User: The target is a putative pre-16S rRNA nuclease from Cardiobacteriaceae.

Target sequence: MSVKWILGIDVGSKKTGVAVGQTVTGQARPLALICKPISQLQANNFSLFIKEWSVSCIVLGLPQLADKKLHPLEKSIRALANALEKTFSLPVYFADETLSSHEAKQRFGSRKEYDSAAAAVMIEDFIASNGYRI

Starting minibinder: NFEELRKQDDYDDMETIIKKFVKLGGNKKVVKKMRKIVKDLKKKNASLAAVTKAQKKIPEIIAAN

Backbone model:
């Protein structure tokens, strides 16, 4: 079996968390925080992460709304997914972002990477639930 | 500085992965090999590039064993 590296992206309106994980043990770790508004976030902002880690697929957080309305960022998130898929020729999967700040803090502490810890937990949950798709 | 913080996170990730392999009953000789890789990198204060390369290799060793 081969190792597959996964890039996780947790987009916020002002900050975006980046993490990497791998399919052999299902472990992920925070990698970076991109402090750009979503309007300035481009696929090429992820180029170095994808190259450095030889990423084979991308998991992008997409929050679900309880009232059947689309999240305000959903259009921008889907646009980013399309751009990532076209720019890097990598499959992009969506994951429901349901992680609490408390859970991420418990695992990764209160270091500056804390803001990207949610992306790491998202990857681990995605692998555990959807690893067969990768 | 950023490089040192990044290398510490890389080392922590490798230790977490190795611990999971141990918990699943992984071969003790393979565990020793992987821990020696991490130990040697720390001892010589390896470059970020060398640490990242090792971090990518640890899961490959596990997958082969």
């Amino acid at each position: 079996m081969s190792v597959k590296w996964i890039l996780g992206i947790d987009v916020g309106s002002k900050k975006t968390g980046v993490a990497v994980g791998q399919t052999v043990t299902g472990q992920a770790r925070p990698l970076a925080l991109i402090c750009k508004p979503i309007s300035q976030l481009q696929a090429n902002n992820f180029s170095l992460f994808i190259k450095e880690w030889s990423v084979s697929c991308i998991v992008l957080g997409l929050p679900q709304l309880a009232d059947k309305k689309l999240h305000p960022l959903e259009k921008s998130i889907r646009a980013l997914a399309n751009a990532l898929e076209k720019t890097f020729s990598l499959p992009v999967y969506f994951a429901d972002e349901t992680l609490s700040s408390h859970e991420a803090k418990q695992r990764f502490g209160s270091r500056k990477e804390y803001d990207s810890a949610a992306a790491a937990v998202m990857i681990e949950d995605f692998i555990a639930s959807n690893g067969y798709r990768i | 500085n950023f490089e040192e913080l990044r290398k510490q996170d890389d080392y922590d990730d490798m230790e977490t992965i190795i611990k999971k392999f141990v918990k699943l009953g992984g071969n003790k000789k393979v565990v020793k090999k992987m821990r020696k890789i991490v130990k040697d990198l720390k001892k010589k204060n390896a470059s970020l590039a060398a640490v990242t390369k090792a971090q990518k290799k640890i899961p490959e060793i596990i997958a082969a064993n």

Advisor: Every structure and binding outcome here is computed, not measured.

User: The first round swaps binder Gln55 to Phe. Is that variant worth pursuing for binding?

Advisor: No, it is predicted to bind far worse. Gln55, on the binder's third helix, hydrogen-bonds to target Arg29 and rests against target Trp53. With Phe there is no reliable model of the complex, so the cause is uncertain, but the ring is bulkier and cannot make that hydrogen bond. The starting design remains the incumbent.

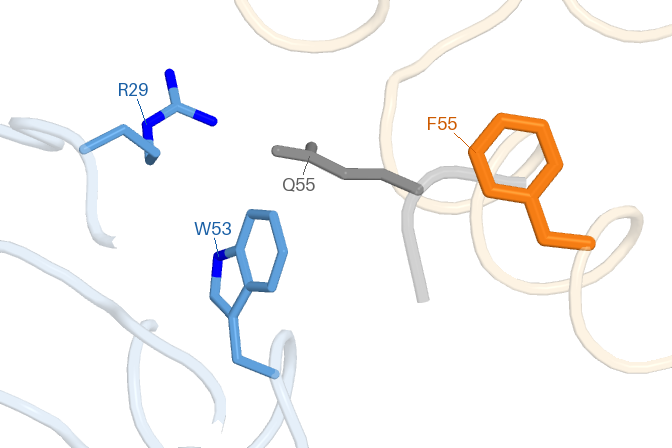
Gln55 to Phe, laid onto the starting pose, with the old side chain in gray, the new one in orange, and target Arg29 and Trp53 in blue. Dashes in these pictures mark polar contacts in a single prediction; the discussion ignores those that don't recur across predictions.

User: What happens to binding when the binder carries Lys20 to Asp?

Advisor: Predicted binding deteriorates. Lys20, on the first helix, lies against target Thr25 and Gln27 and hydrogen-bonds to both, reaching Thr25 at its backbone. Asp keeps only the bond to Gln27, and binder Thr16 also loses contact with that residue. Asp is probably too short to span this stretch, and the swap is dropped.

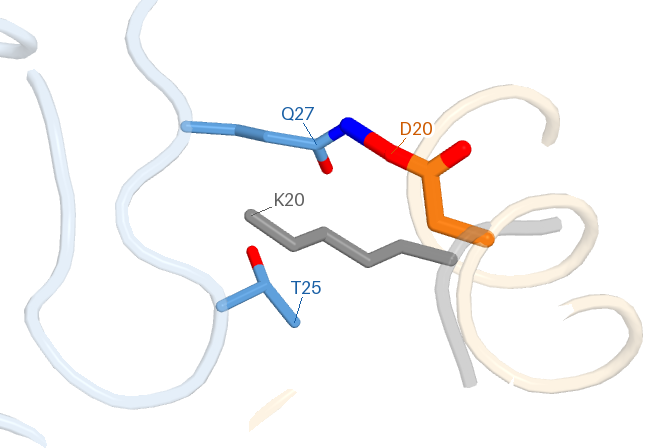
Lys20 to Asp, with target Thr25 and Gln27.

User: Weaker or stronger: the binder with Ile17 to Phe?

Advisor: Much weaker, by prediction. Ile17, on the first helix, sits against target Gln27, while the Phe variant cannot be placed with confidence. An aromatic ring may need more room than this spot offers. Ile stays.

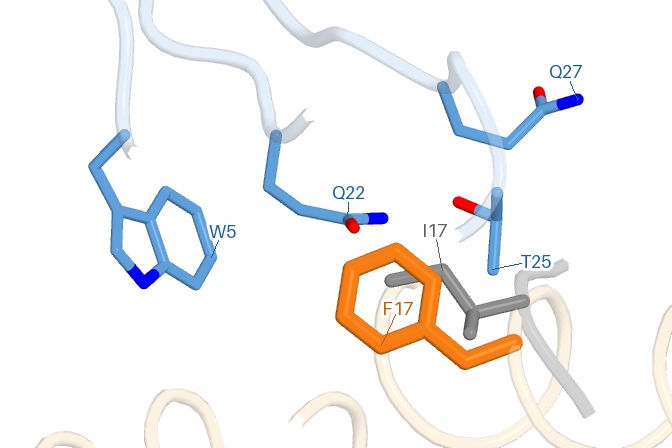
Ile17 to Phe, with target Trp5, Gln22, Thr25 and Gln27.

User: If Glu60 to Ile were the only difference from the incumbent, would binding remain the same?

Advisor: No, it is expected to fall sharply. Glu60, on the third helix, touches target Val3. A hydrophobic replacement might seem to suit that neighbor, yet the variant has no dependable pose, and the contacts do not explain why. Glu stays.

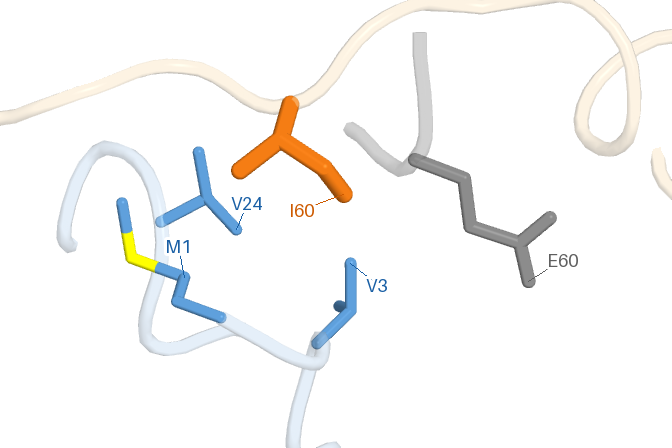
Glu60 to Ile, laid onto the incumbent's pose, with target Met1, Val3 and Val24.

User: Does the binder bind the target better with Thr16 to Arg?

Advisor: Yes, modelled binding is better. Thr16, on the first helix, simply leans on target Gln27. Arg16 hydrogen-bonds to Gln27 through its own backbone, bonds to the backbone of target Ala28, and forms a salt bridge with target Glu124. Its length and positive charge appear to bring new partners within reach. This variant becomes the incumbent.

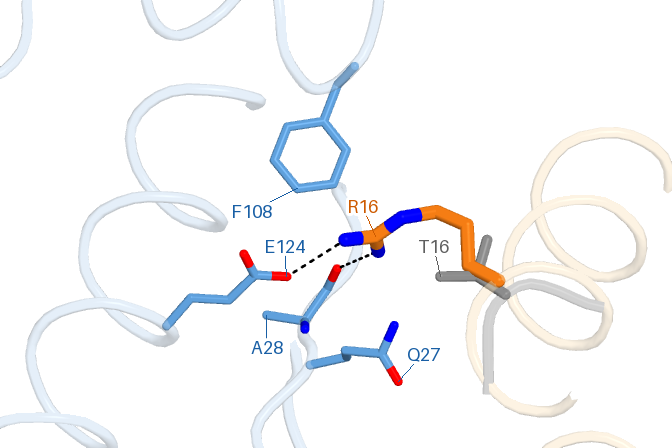
Thr16 to Arg, with target Gln27, Ala28, Phe108 and Glu124.

User: How does binder Asp10 to Asn fare compared with the incumbent?

Advisor: It fares worse in the predictions. Asp10, on the first helix, forms a salt bridge with target Arg29, which neutral Asn reduces to a hydrogen bond. Binder Arg6 no longer sits close to the like charge of Arg29, but in this design that apparently does not compensate. The swap is set aside.

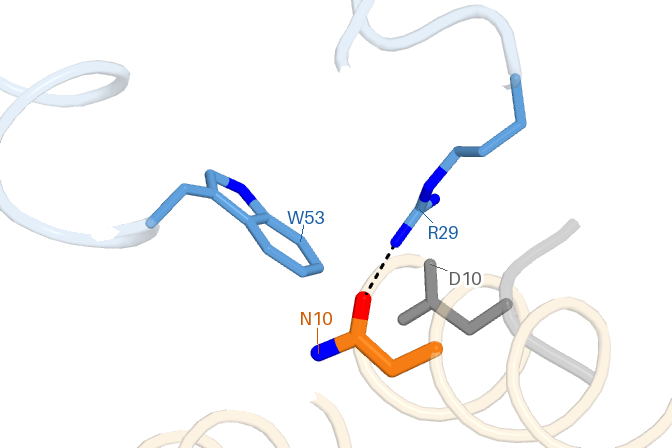
Asp10 to Asn, with target Arg29 and Trp53.

User: Is a binder combining Leu5 to Lys, Lys20 to Val and Glu60 to Arg worth pursuing?

Advisor: No, computed binding is far worse, with no trustworthy pose. In the incumbent, Leu5 makes no lasting target contact, Lys20 engages target Thr25 and Gln27, and Glu60 touches target Val3. Val cannot reproduce lysine's hydrogen bond, and Arg reverses the charge at position 60. Either could matter, but the effects cannot be separated, and none of the swaps is kept.

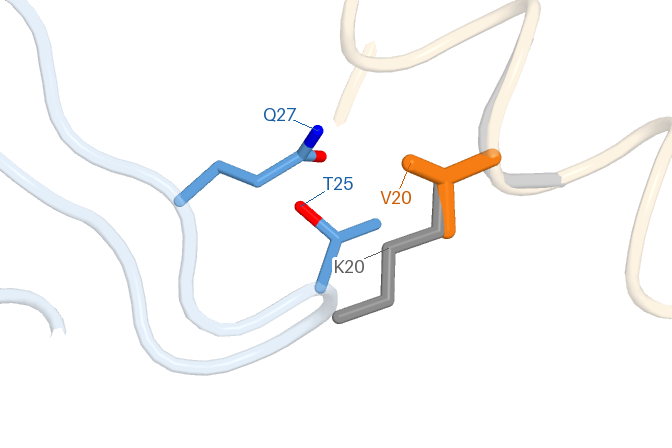
Lys20 to Val, laid onto the incumbent's pose, with target Thr25 and Gln27.

User: What happens when the binder carries Arg16 to Ala, Ile17 to Ala and Lys20 to Tyr?

Advisor: Binding is predicted to deteriorate. Ala16 keeps the backbone hydrogen bond to target Gln27 but loses the links to target Ala28 and Glu124. Position 17 only grazes the target before and after. Tyr20 still rests on target Thr25, without lysine's hydrogen bond or its contact with Gln27.

Elsewhere, target Arg29 gains a contact with binder Asp9 and a salt bridge with binder Asp13, but loses its bond to binder Gln55. Binder Thr52 also leaves target Glu52. The missing polar links may explain the decline, though no single swap can be blamed. The incumbent stands.

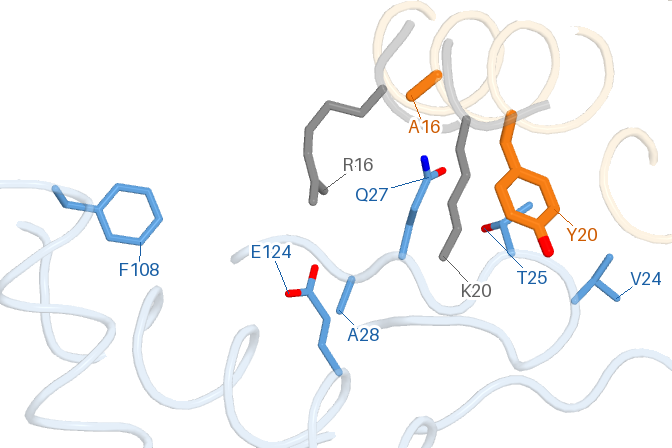
Lys20 to Tyr and Arg16 to Ala, with target Val24, Thr25, Gln27, Ala28, Phe108 and Glu124.

User: Weaker or stronger: the binder with Phe2 to Tyr, Ile17 to Tyr and Ile62 to Arg?

Advisor: Far weaker in the model, which yields no convincing complex. In the incumbent, Phe2 has no stable target contact, Ile17 brushes target Gln22, Thr25 and Gln27, and Ile62, on the third helix, sits against target Val24. Another ring at position 17 and a charge beside that valine are both plausible causes. All three swaps are discarded.

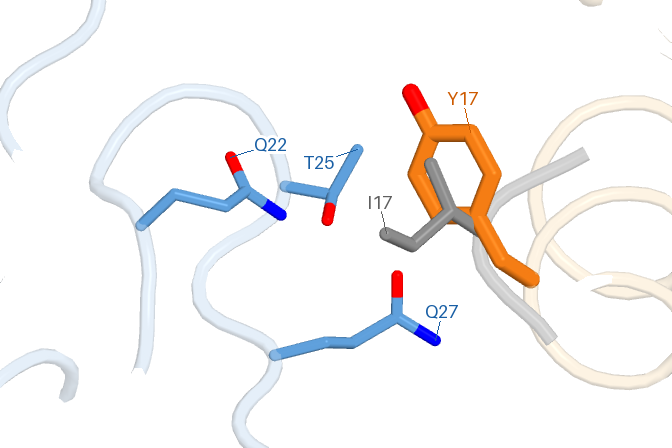
Ile17 to Tyr, laid onto the incumbent's pose, with target Gln22, Thr25 and Gln27.

User: If Pro59 to Ala were the only change to the incumbent, would binding remain the same?

Advisor: No, predicted binding drops steeply. Pro59, on the third helix, nestles among target Val3, Trp5, Gln22 and Val24, whereas the Ala variant has no reliable placement. Proline's compact ring probably fills this largely hydrophobic patch better than a methyl group, and it may also shape the helix. Pro stays.

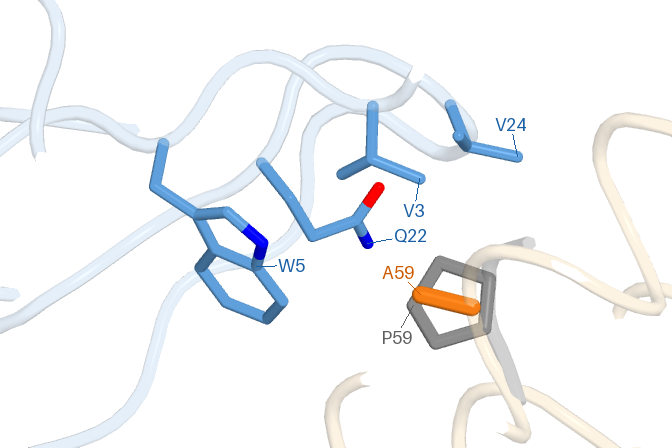
Pro59 to Ala, with target Val3, Trp5, Gln22 and Val24.

User: Does the binder bind better with Ile17 to Val?

Advisor: No, the prediction is about the same. Ile17 only skims the target, while Val rests on target Gln27, and binder Arg16 now comes near the like charge of target Arg107. Together with the Phe result, this suggests that position 17 tolerates slight trimming more readily than added bulk. The incumbent keeps Ile.

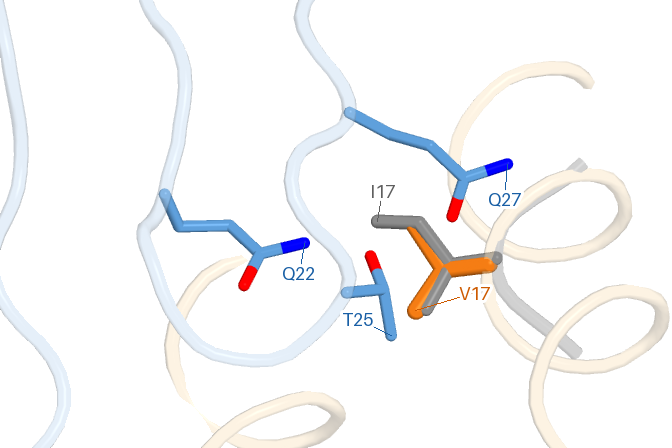
Ile17 to Val, with target Gln22, Thr25 and Gln27.

User: Briefly, how does binder Phe2 to Val fare against the incumbent?

Advisor: It is predicted to fare worse. Neither residue, near the start of the first helix, touches the target consistently, but the salt bridge between binder Arg6 and target Glu52 disappears. The effect may be indirect, perhaps through how the helix sits. Phe stays.

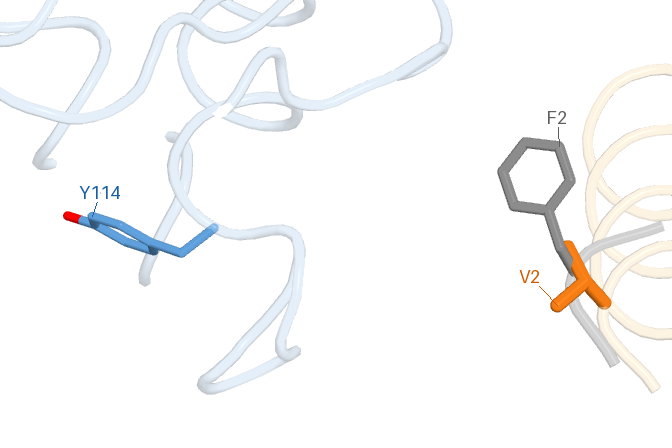
Phe2 to Val, with target Tyr114.

User: Is the binder with Lys20 to Gln worth pursuing?

Advisor: No, its modelled binding is worse. Gln keeps contact with target Gln27 but gives up both the packing against target Thr25 and the hydrogen bond to its backbone. Asp loses those too, which suggests that lysine's reach to this target loop matters. Lys stays.

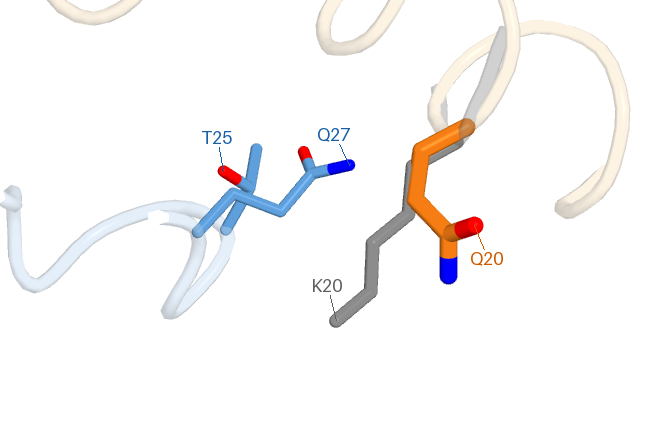
Lys20 to Gln, with target Thr25 and Gln27.

User: What happens to binding when the binder carries Arg6 to His, Glu60 to Leu and Ile62 to Glu?

Advisor: It is expected to deteriorate greatly, and no credible pose emerges. In the incumbent, Arg6 pairs with target Glu52 despite lying near target Arg29, while Glu60 and Ile62 touch target Val3 and Val24, respectively. His may forfeit the salt bridge, and Glu is an unlikely partner for valine, but this round isolates neither. Nothing carries forward.

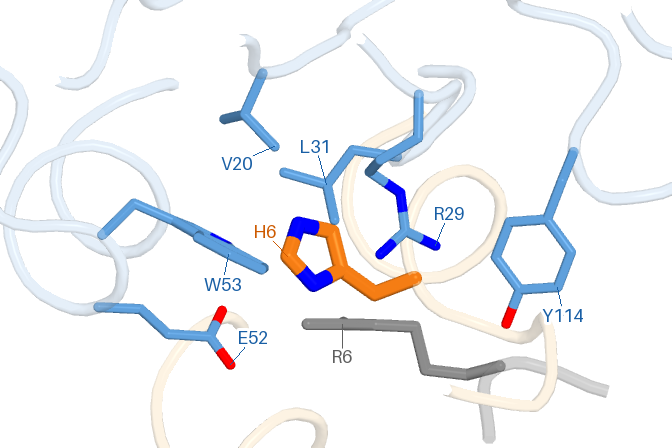
Arg6 to His, laid onto the incumbent's pose, with target Val20, Arg29, Leu31, Glu52, Trp53 and Tyr114.

User: Weaker or stronger: the binder with Asp10 to Asn, Asp13 to Tyr and Asn27 to Asp?

Advisor: Stronger, by prediction. On the first helix, Asp13 touches only target Arg29, whereas Tyr13 spreads across target Trp5, Gln27, Ala28 and Arg29 and hydrogen-bonds to the backbone of Gln27. Asn10 again trades the salt bridge with Arg29 for a hydrogen bond, and binder position 27, in a loop, makes no regular target contact either way.

Target Glu52 gains packing from binder Lys56 but loses binder Arg6 and Thr52, and Arg6 is no longer close to target Arg29. Since Asn10 alone is unfavorable, the broad tyrosine ring is a plausible source of the gain, though this round cannot establish that. All three swaps enter the new incumbent.

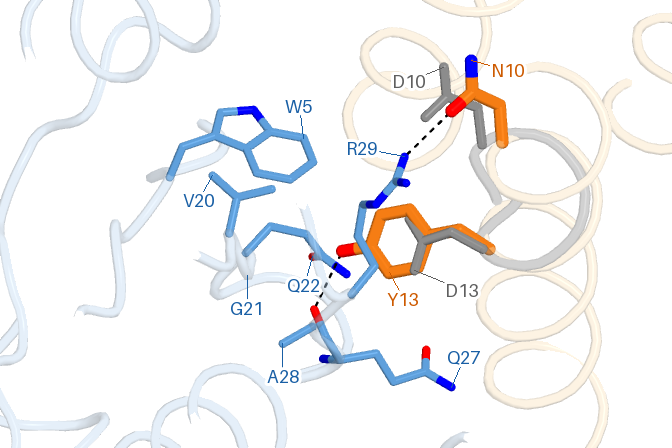
Asp13 to Tyr and Asp10 to Asn, with target Trp5, Val20, Gly21, Gln22, Gln27, Ala28 and Arg29.

User: If Thr52 to Ile were the only difference from this incumbent, would binding remain the same?

Advisor: No, it is predicted to increase. Thr52, on the binder's third helix, hardly reaches target Glu52. Ile settles against both Glu52 and Trp53 on a target helix, probably because its larger nonpolar side chain covers more of that surface. Binder Lys56 also exchanges its packing against Glu52 for a hydrogen bond to target Ser54. Ile52 joins the incumbent.

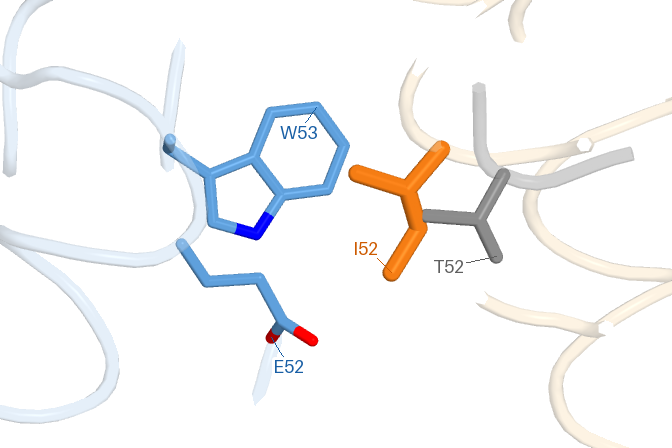
Thr52 to Ile, with target Glu52 and Trp53.

User: In short, how does binder Tyr13 to Thr fare compared with the incumbent?

Advisor: Far worse in the predictions, with no dependable bound structure. Thr retains a hydroxyl but probably lacks the reach and flat surface that let Tyr cover target Trp5 and the strand from Gln27 to Arg29. This supports a central role for Tyr13 in this design, and it stays.

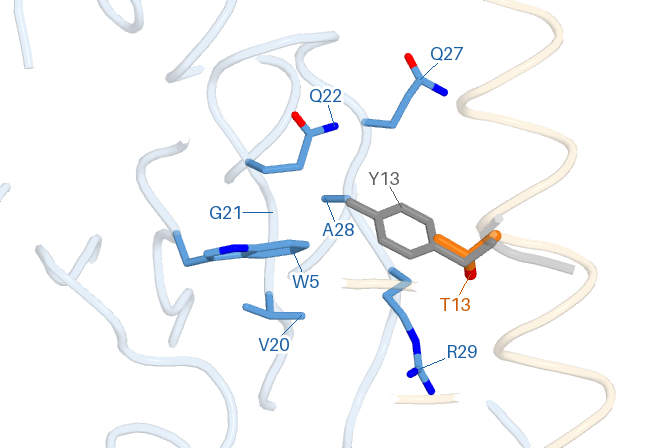
Tyr13 to Thr, with target Trp5, Val20, Gly21, Gln22, Gln27, Ala28 and Arg29.

User: Which design is best overall?

Advisor: The one carrying Asp10 to Asn, Asp13 to Tyr, Thr16 to Arg, Asn27 to Asp and Thr52 to Ile. It is predicted to bind far better than the start, with a confidently modelled interface.

Final sequence: NFEELRKQDNYDYMERIIKKFVKLGGDKKVVKKMRKIVKDLKKKNASLAAVIKAQKKIPEIIAAN

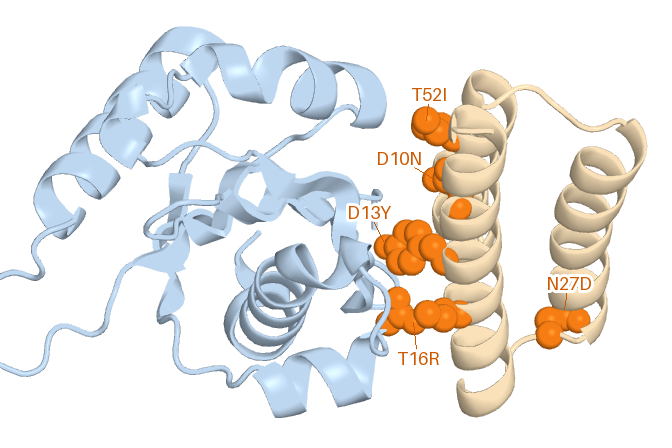
The whole final complex, with the target in pale blue, the binder in pale orange, and side chains that differ from the start as orange spheres.

User: What does this target want from a binder?

Advisor: The predictions favor a first helix whose long side chains reach the target's backbone from Thr25 to Ala28. That means an aromatic hydrogen bonder such as Tyr at binder position 13, Arg at 16 to pair with target Glu124 as well, and Lys at 20. Position 17 suits a modest aliphatic residue, Ile or Val. Position 10 supplies a polar partner for target Arg29, though Asn comes out ahead only alongside other swaps.

On the third helix, they favor nonpolar packing: Ile52 against target Trp53, Pro59 among target Val3, Trp5 and Val24, and probably Ile62 against Val24. Binder Gln55 and Lys56 add hydrogen bonds beside these contacts, although Lys56 is never varied.

They argue against aromatic rings at binder positions 17 and 55 and against shortening Tyr13, Lys20 or Pro59. They also favor keeping binder Phe2 and Glu60, even though their direct contacts do not explain why.